A helical minibinder against bacterial peroxiredoxin

A phenylalanine on a surface loop marks this site on bacterial peroxiredoxin. Around it lie a largely nonpolar helical patch and loops carrying aspartate, histidines and another phenylalanine.

Target: MVLRAGEAAPDFELTNHRRSPVKLSDFKGKKNVVLAFHPMAFTPVCANQMTGLETDLQRFEQADAVVFGISTDPQPSKAGWATALGGISFDMLSDFHPHGAVSRQYDVYNEKDGVSARAVFVIDKQGRIAWSKLYEMSQQPDNGEILAALDGVNR

Starting binder: SREEEIKEYLEYFDRKFNYIIDEIIDLLENGDLKDPKTRKELEREIIFLRALSESFAYFVKEMMKQ

Predicted structure:
């Protein structure tokens, strides 16, 4: 199975759009984590997904969660894209080098197209995948589903 | 390697640039330019193209420091 609730979330360290490292295990015991994998920067559905997450960011924070957007775009492109979207407060992570390495660990790498699939993971404070969903390329994830998963984790 | 990273980025830039250009051309040829929604979509594609170009220039400047 590509998506596996109940398993330990693979650890990673990636550069965010501001050129700072982000390590997943730093949040263990501290925050829930929402990992939003998407195919490509500078495309409509991905843009709507990122701005939708920004619009709801306070709701994720109130659920004691941090949000990461992940794609195989290089760091300079993530930075330019964040600015073009009007500013993104959460970290947009670059899985560019080694190409798709983290996407492969999460079983969401599309080998044919060289991009991540659109998939969202909710990781609890114990570092376990509590919820995940694979979406179609054209489907913007409903933040309501993600927030509901966080409510389940926080009970 | 540095050389592999540069090659990958150049291929990425070429694909992304042409993707955005093709979207712009499609909007110009097949969109209703009197529709404000079409004009907003065109504006967004142009903003993305500029952002991509600026990110490329930034990448080149960073590689020249190394």
């Amino acid at each position: 199975m590509v998506l596996r609730a109940g398993e330990a979330a693979p650890d990673f360290e990636l550069t965010n759009h501001r050129r700072s490292p982000v390590k997943l295990s730093d949040f263990k015991g501290k925050k829930n984590v929402v990992l939003a994998f998407h195919p490509m920067a500078f495309t409509p559905v991905c843009a709507n997904q990122m701005t939708g997450l920004e619009t709801d960011l306070q709701r994720f924070e109130q659920a004691d969660a941090v949000v990461f957007g992940i794609s195989t775009d290089p760091q300079p492109s993530k930075a330019g894209w964040a600015t073009a979207l009007g500013g993104i407060s959460f970290d947009m992570l670059s899985d560019f080098h080694p190409h798709g390495a983290v996407s492969r660990q999460y079983d969401v790498y599309n080998e044919k197209d060289g991009v991540s699939a659109r998939a969202v993971f909710v990781i609890d404070k114990q570092g376990r995948i509590a919820w995940s969903k694979l979406y179609e390329m054209s489907q913007q994830p409903d933040n309501g589903e993600i927030l509901a998963a966080l409510d389940g984790v926080n009970r | 390697s540095r050389e592999e990273e540069i090659k990958e980025y150049l291929e990425y830039f070429d694909r992304k640039f042409n993707y955005i250009i093709d979207e712009i051309i499609d909007l110009l040829e097949n969109g209703d330019l009197k529709d404000p929604k079409t004009r907003k979509e065109l504006e967004r594609e142009i903003i993305f193209l500029r952002a991509l170009s600026e990110s490329f220039a930034y990448f080149v400047k960073e590689m020249m420091k190394q």

Every structure and binding outcome here comes from prediction, and none has been measured.

That loop residue, target F42, meets F48, A51 and L52 on the binder's second helix and K16 on its first. The first helix also faces target D73, P74, S77 and F96, while the second runs past target P76 to R19. All mutations are in the binder, each made on the best design so far, the parent, which is replaced only after a predicted gain.

We begin with E to D at position 62, where the glutamate forms a salt bridge with target R19. Predicted binding is essentially unchanged. The shorter aspartate hardly reaches the arginine, which suggests the bridge contributes little here.

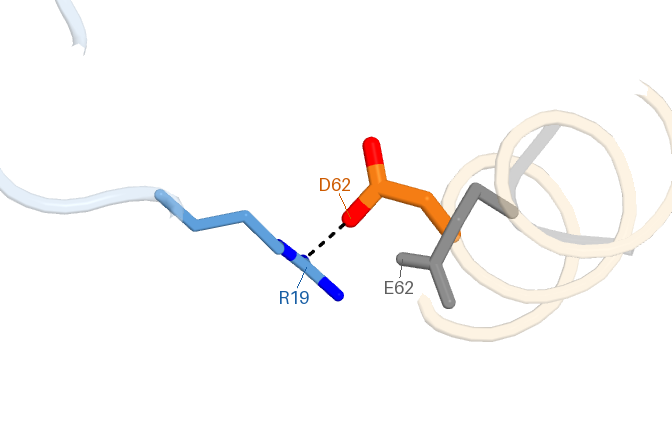
E to D at position 62 beside target R19, with the old side chain gray, the new one orange and the target blue. In every panel, a dashed line is a polar contact in that particular model; a bond that most other predictions lack is treated as absent in the text.

The next mutant combines Y to W at position 9, Y to H at position 12 and A to M at position 51. Both tyrosines touch target P74, the second also hydrogen-bonds to target D73 and S77, and the alanine rests on target F42. The result is a predicted loss. No reliable pose emerges, and the three mutations cannot be judged separately.

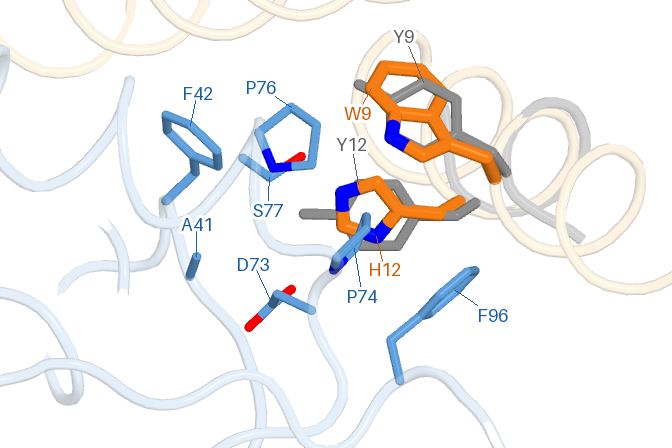
Y to H at position 12 and Y to W at position 9, laid onto the parent's pose near target D73, P74 and S77.

Y to Q at position 12 replaces that same tyrosine, bonded to target D73 and S77, on its own. The prediction stays about level. Glutamine bonds to the backbone of target T72 instead, while binder E5 and E8 pick up contacts among target F96, H97 and H99, perhaps compensating.

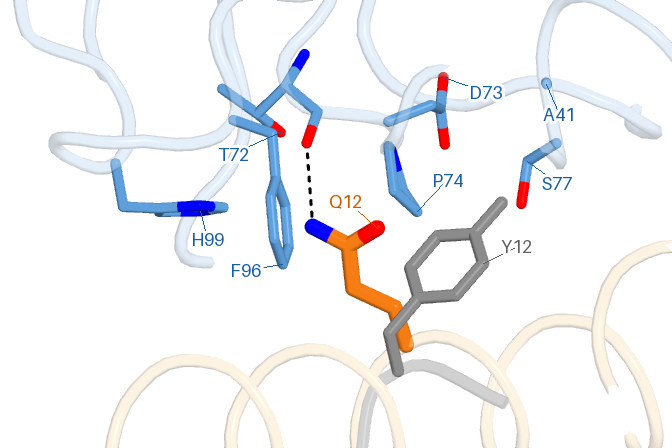
Y to Q at position 12, with target T72, D73, S77 and F96.

On the second helix, R to W at position 44 replaces an arginine that hydrogen-bonds to target N48. Neither gain nor loss is predicted. The indole lies on target A47 and L85, but binder F48 leaves that leucine, so the new packing may simply replace old.

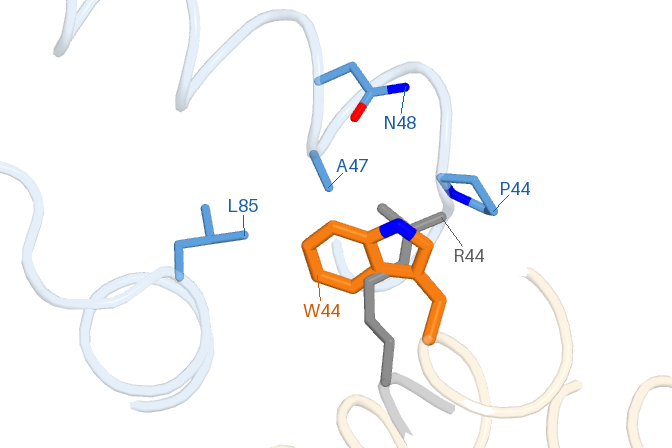
R to W at position 44, with target A47, N48 and L85.

Y to R at position 58 removes a ring that touches target P76 and hydrogen-bonds to target R19. This makes little predicted difference. The arginine only grazes target P76, A79 and G80, so the tyrosine's contacts look dispensable.

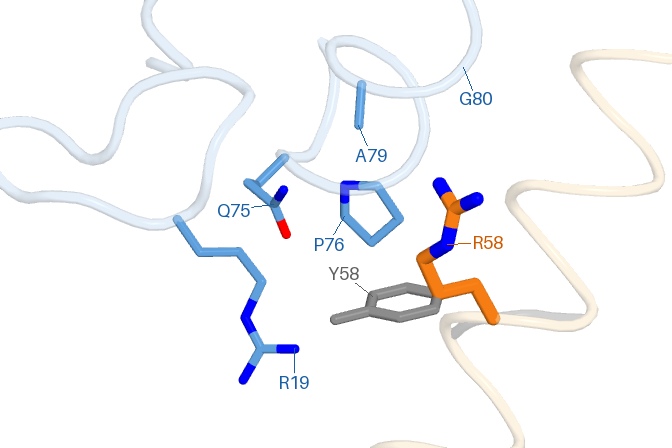
Y to R at position 58, with target R19, P76, A79 and G80.

I to V at position 47 trims a side chain resting on target A84. Modelled binding holds steady. Valine still reaches the alanine, apparently without needing the extra carbon.

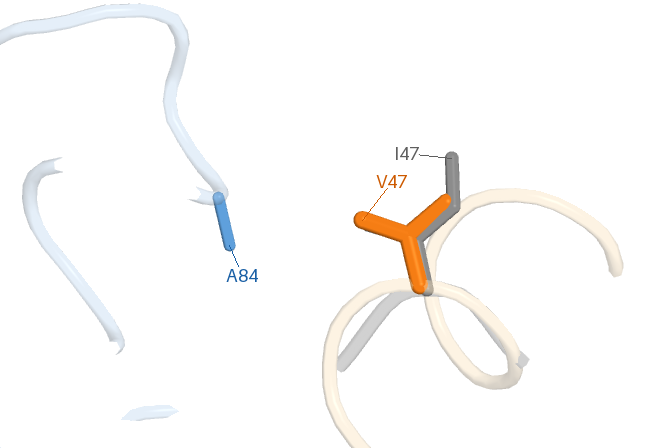
I to V at position 47, with target A84.

F to W at position 48 enlarges a ring set among target F42, A47, W81, A84 and L85. It brings a predicted gain, and this mutant becomes the parent. The indole lies along target F42, T43, P44 and A47, leaving the W81 side, and binder R44 loses its bond to target N48. The broader ring probably covers the loop better.

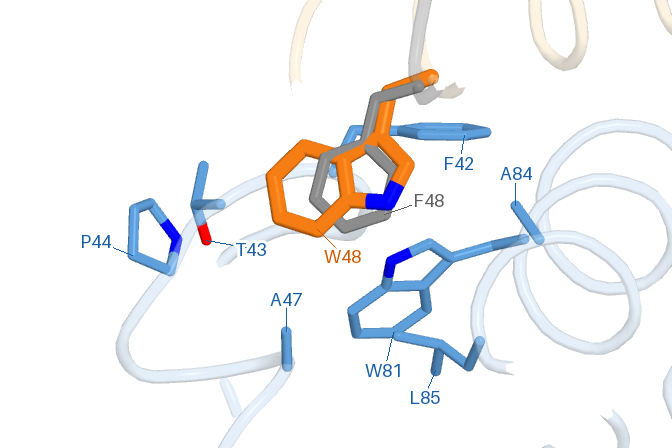
F to W at position 48, with target F42, T43, P44, A47 and W81.

One turn along, A to L at position 51 adds bulk where a methyl group meets target F42. A loss is predicted. Leucine settles on target A84 instead, and binder I20 also loses touch with target F42, as though the larger side chain cannot fit beside the ring.

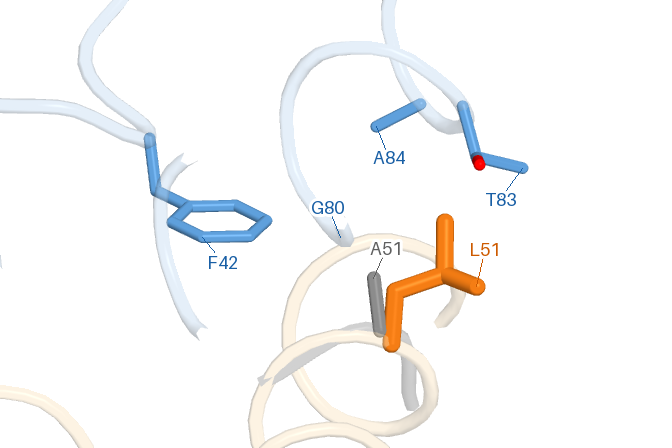
A to L at position 51, with target F42 and A84.

E to R at position 8 reverses the charge of a residue that lies on target F96 and, in this parent, hydrogen-bonds to target H97. The mutation gives a predicted gain and is kept. Arginine stays on target F96, binder Y9 joins it, and binder S55 bonds to the backbone of target P76. Arginine's long chain and flat cation may suit the aromatic ring better than a carboxylate does.

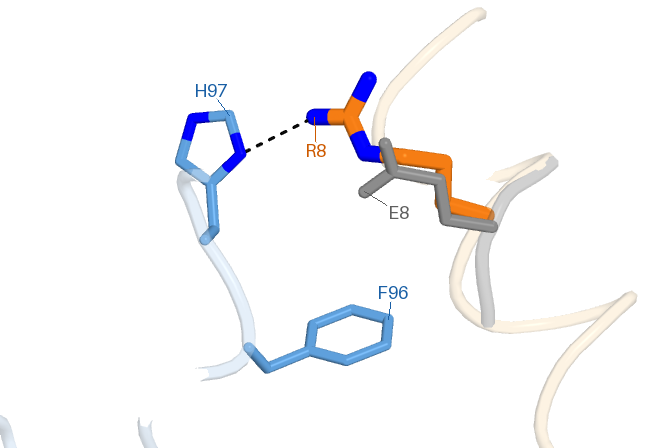
E to R at position 8, with target F96 and H97.

E to Q at position 62 neutralizes a glutamate that by now has no persistent partner on the target. The outcome is a predicted loss. Glutamine merely brushes target P76, binder S55 loses its bond there, and binder Y12 and Y19 leave target F96 and M40, respectively. These distant changes may matter, but the local contacts offer no explanation.

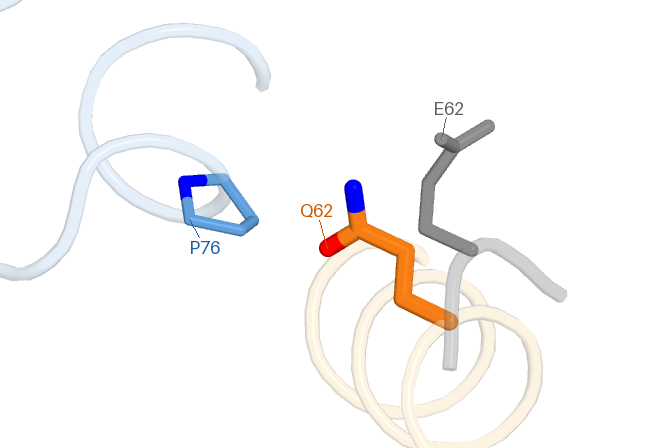
E to Q at position 62, with target P76.

Next come R to L at position 8, Y to F at position 12 and S to G at position 55, together. The arginine lies on target F96, the tyrosine bonds to target D73 and S77, and the serine bonds to the backbone of target P76 and G80. The predicted loss is large. Leucine and phenylalanine preserve the packing, but both hydroxyls are gone and glycine scarcely meets the target. Lost hydrogen bonds are a plausible cause, though no single mutation can be blamed.

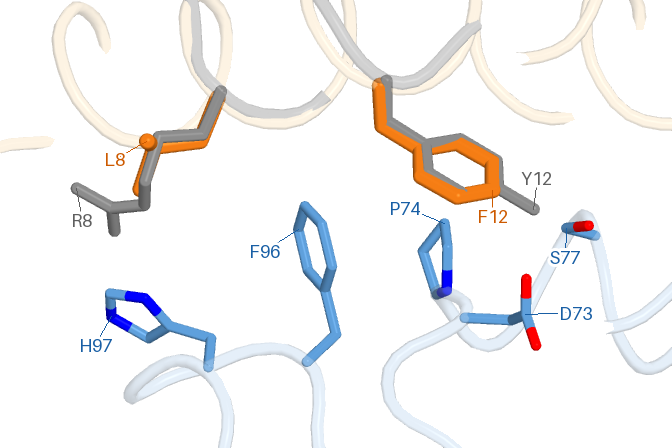
Y to F at position 12 and R to L at position 8, with target D73, S77 and F96.

E to Q at position 5 alters a residue early in the first helix with no lasting target contact. It comes out as a predicted loss. Glutamine reaches target H97, but binder S55 loses its bond to target P76 and binder F59 leaves that proline, possibly outweighing the new contact.

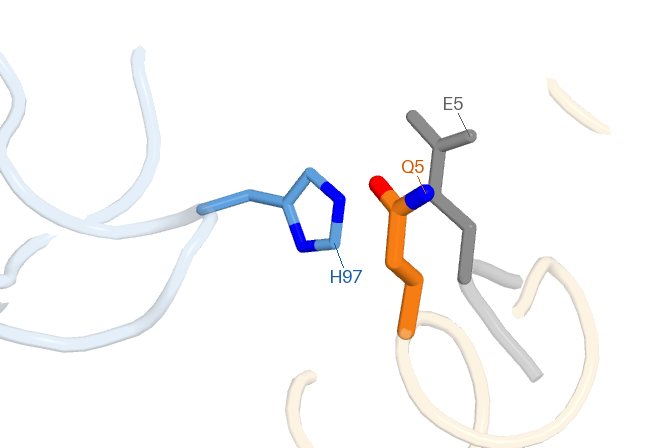
E to Q at position 5, with target H97.

R to F at position 44 replaces an arginine now resting on target P44. A large predicted loss follows. The phenylalanine finds no stable partner, the pose shifts, and the binder sheds contacts with target M40, F42 and T43. Tryptophan was tolerated here in an earlier parent, so the disturbed fit along the loop seems a likelier cause than the missing charge alone.

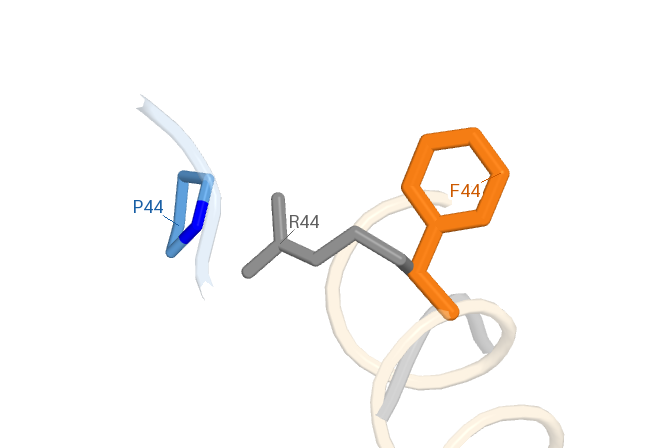
R to F at position 44, with target P44.

Another mutant combines E to Q at position 5, F to Y at position 13 and Y to E at position 58. The glutamate has no regular partner, the phenylalanine skims target P76, and the tyrosine bonds to target R19. Together they yield a predicted gain, and all three carry forward. Binder Y13 hydrogen-bonds to the backbone of target S77, while Q5 and E58 make no sustained contact. The new hydroxyl is an attractive explanation, but it is never tested alone.

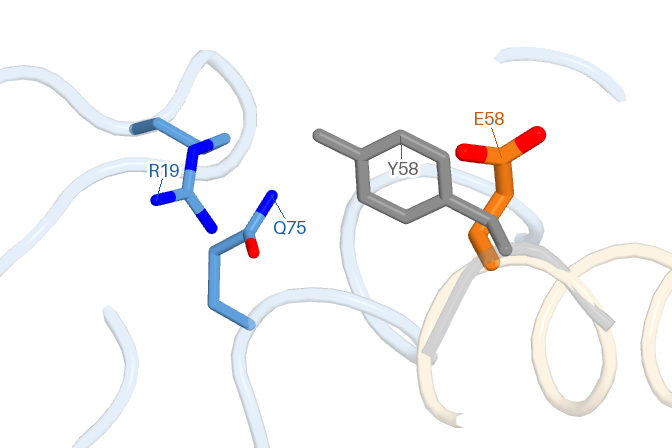
Y to E at position 58, with target R19 and Q75.

Y to G at position 9 deletes a ring touching target P74, P76 and F96. The prediction is a gain, making this the parent. Glycine has little contact itself, but binder Y13 now lies on target P74, binder Q5 on target H97 and binder K16 on target M40. Removing the ring may let its neighbors seat better, despite glycine's usual cost in a helix.

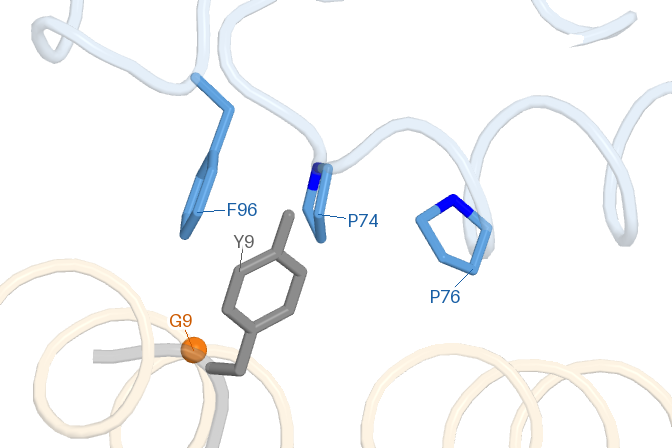
Y to G at position 9, with target P74, P76 and F96.

W to F at position 48 restores the original ring where the indole covers target F42, T43, P44 and A47. This produces a predicted loss. Phenylalanine keeps target F42 but returns to W81, A84 and L85, supporting the idea that covering the loop is worth more.

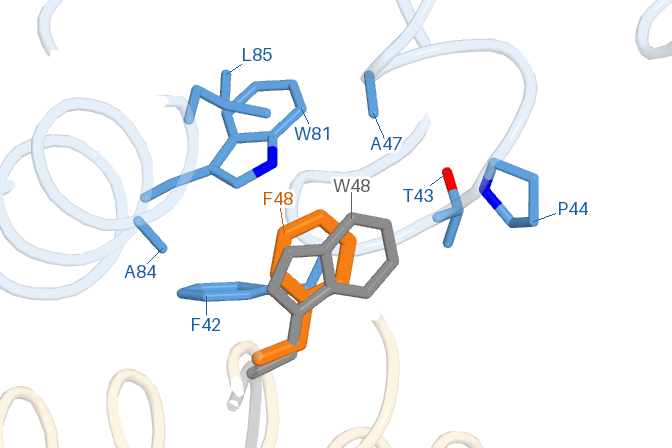
W to F at position 48, with target F42, P44, W81 and L85.

E to Q at position 62 is tried again, now with the glutamate salt-bridged to target R19. Predicted binding hardly moves. Glutamine lies against that arginine and hydrogen-bonds to target Q75, apparently a fair exchange in this parent.

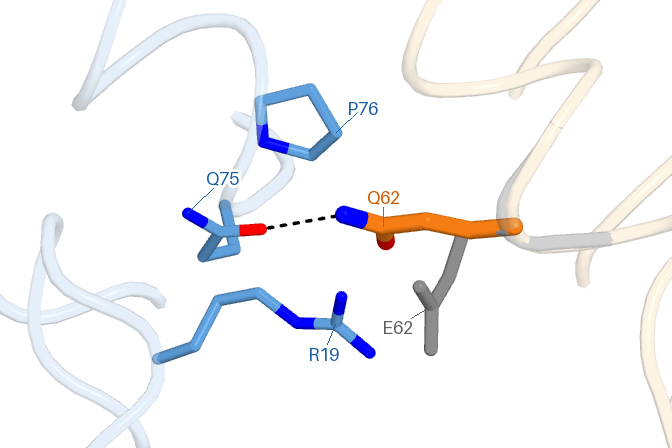
E to Q at position 62, with target R19, Q75 and P76.

K to M at position 16 replaces a lysine that touches target M40 and bonds to the backbone of target A41 and F42. The mutant is predicted to match the parent, roughly. Methionine contacts target M40 and F42, and binder I20 regains that ring, so nonpolar packing may offset the lost bonds.

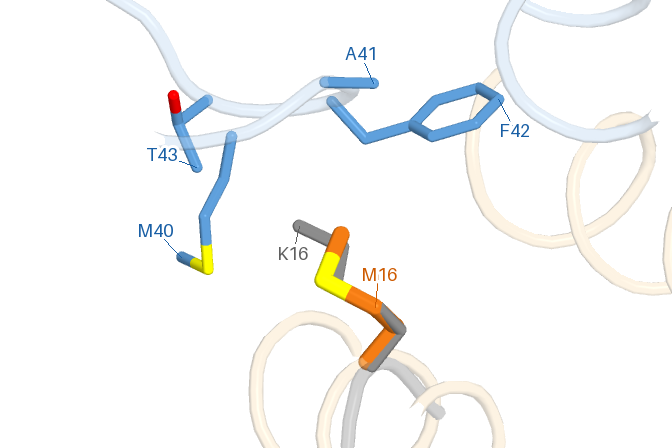
K to M at position 16, with target M40, A41 and F42.

Y to Q at position 12 is repeated on this parent, where the tyrosine still touches target P74 and bonds to target D73 and S77. This time there is a predicted loss. Glutamine again finds the backbone of target T72 and also touches target F96, while binder K16 loses its backbone bonds and binder R44 leaves target P44. Given the earlier tolerance, the tyrosine's value seems to depend on its surroundings.

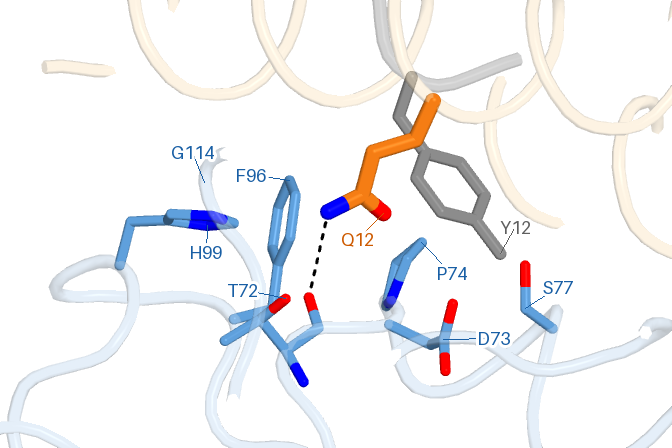
Y to Q at position 12, with target T72, D73, S77 and F96.

The best design is therefore the mutant that introduced glycine at position 9, a large predicted gain over the start with a confidently modelled interface. Its new residues are Q5, R8, G9, Y13, W48 and E58.

Final binder: SREEQIKRGLEYYDRKFNYIIDEIIDLLENGDLKDPKTRKELEREIIWLRALSESFAEFVKEMMKQ

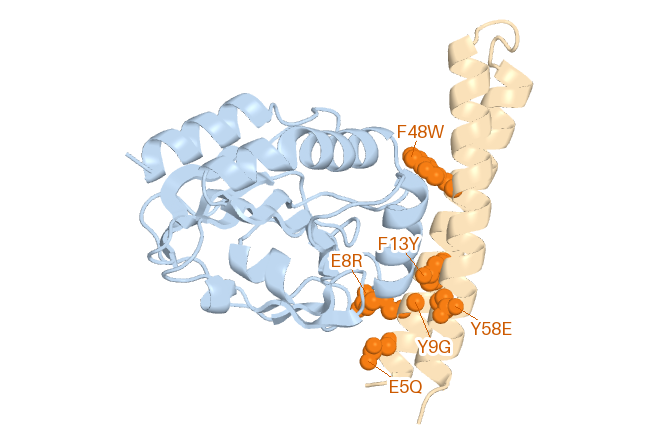
The final complex, with the target pale blue, the binder pale orange and side chains that differ from the start as orange spheres.

The predictions favor a binder that covers the target's F42 loop closely, with tryptophan at position 48, a small alanine at 51 and the untested L52 alongside. On the first helix they favor arginine at 8 against target F96, tyrosine at 12 bonding to target D73 and S77, and glycine over tyrosine at 9 when Y13 is there to meet target P74 and S77. Position 16 accepts lysine or methionine, and 47 either isoleucine or valine. Contacts from positions 58 and 62 to target R19 appear less important, although glutamine at 62 is tolerated in only one of two parents.

They disfavor leucine at 51, phenylalanine at 44, and the combined removal of polar groups at 8, 12 and 55. Since the same mutation can fare differently as the parent changes, a tolerated substitution needs checking again in each new design.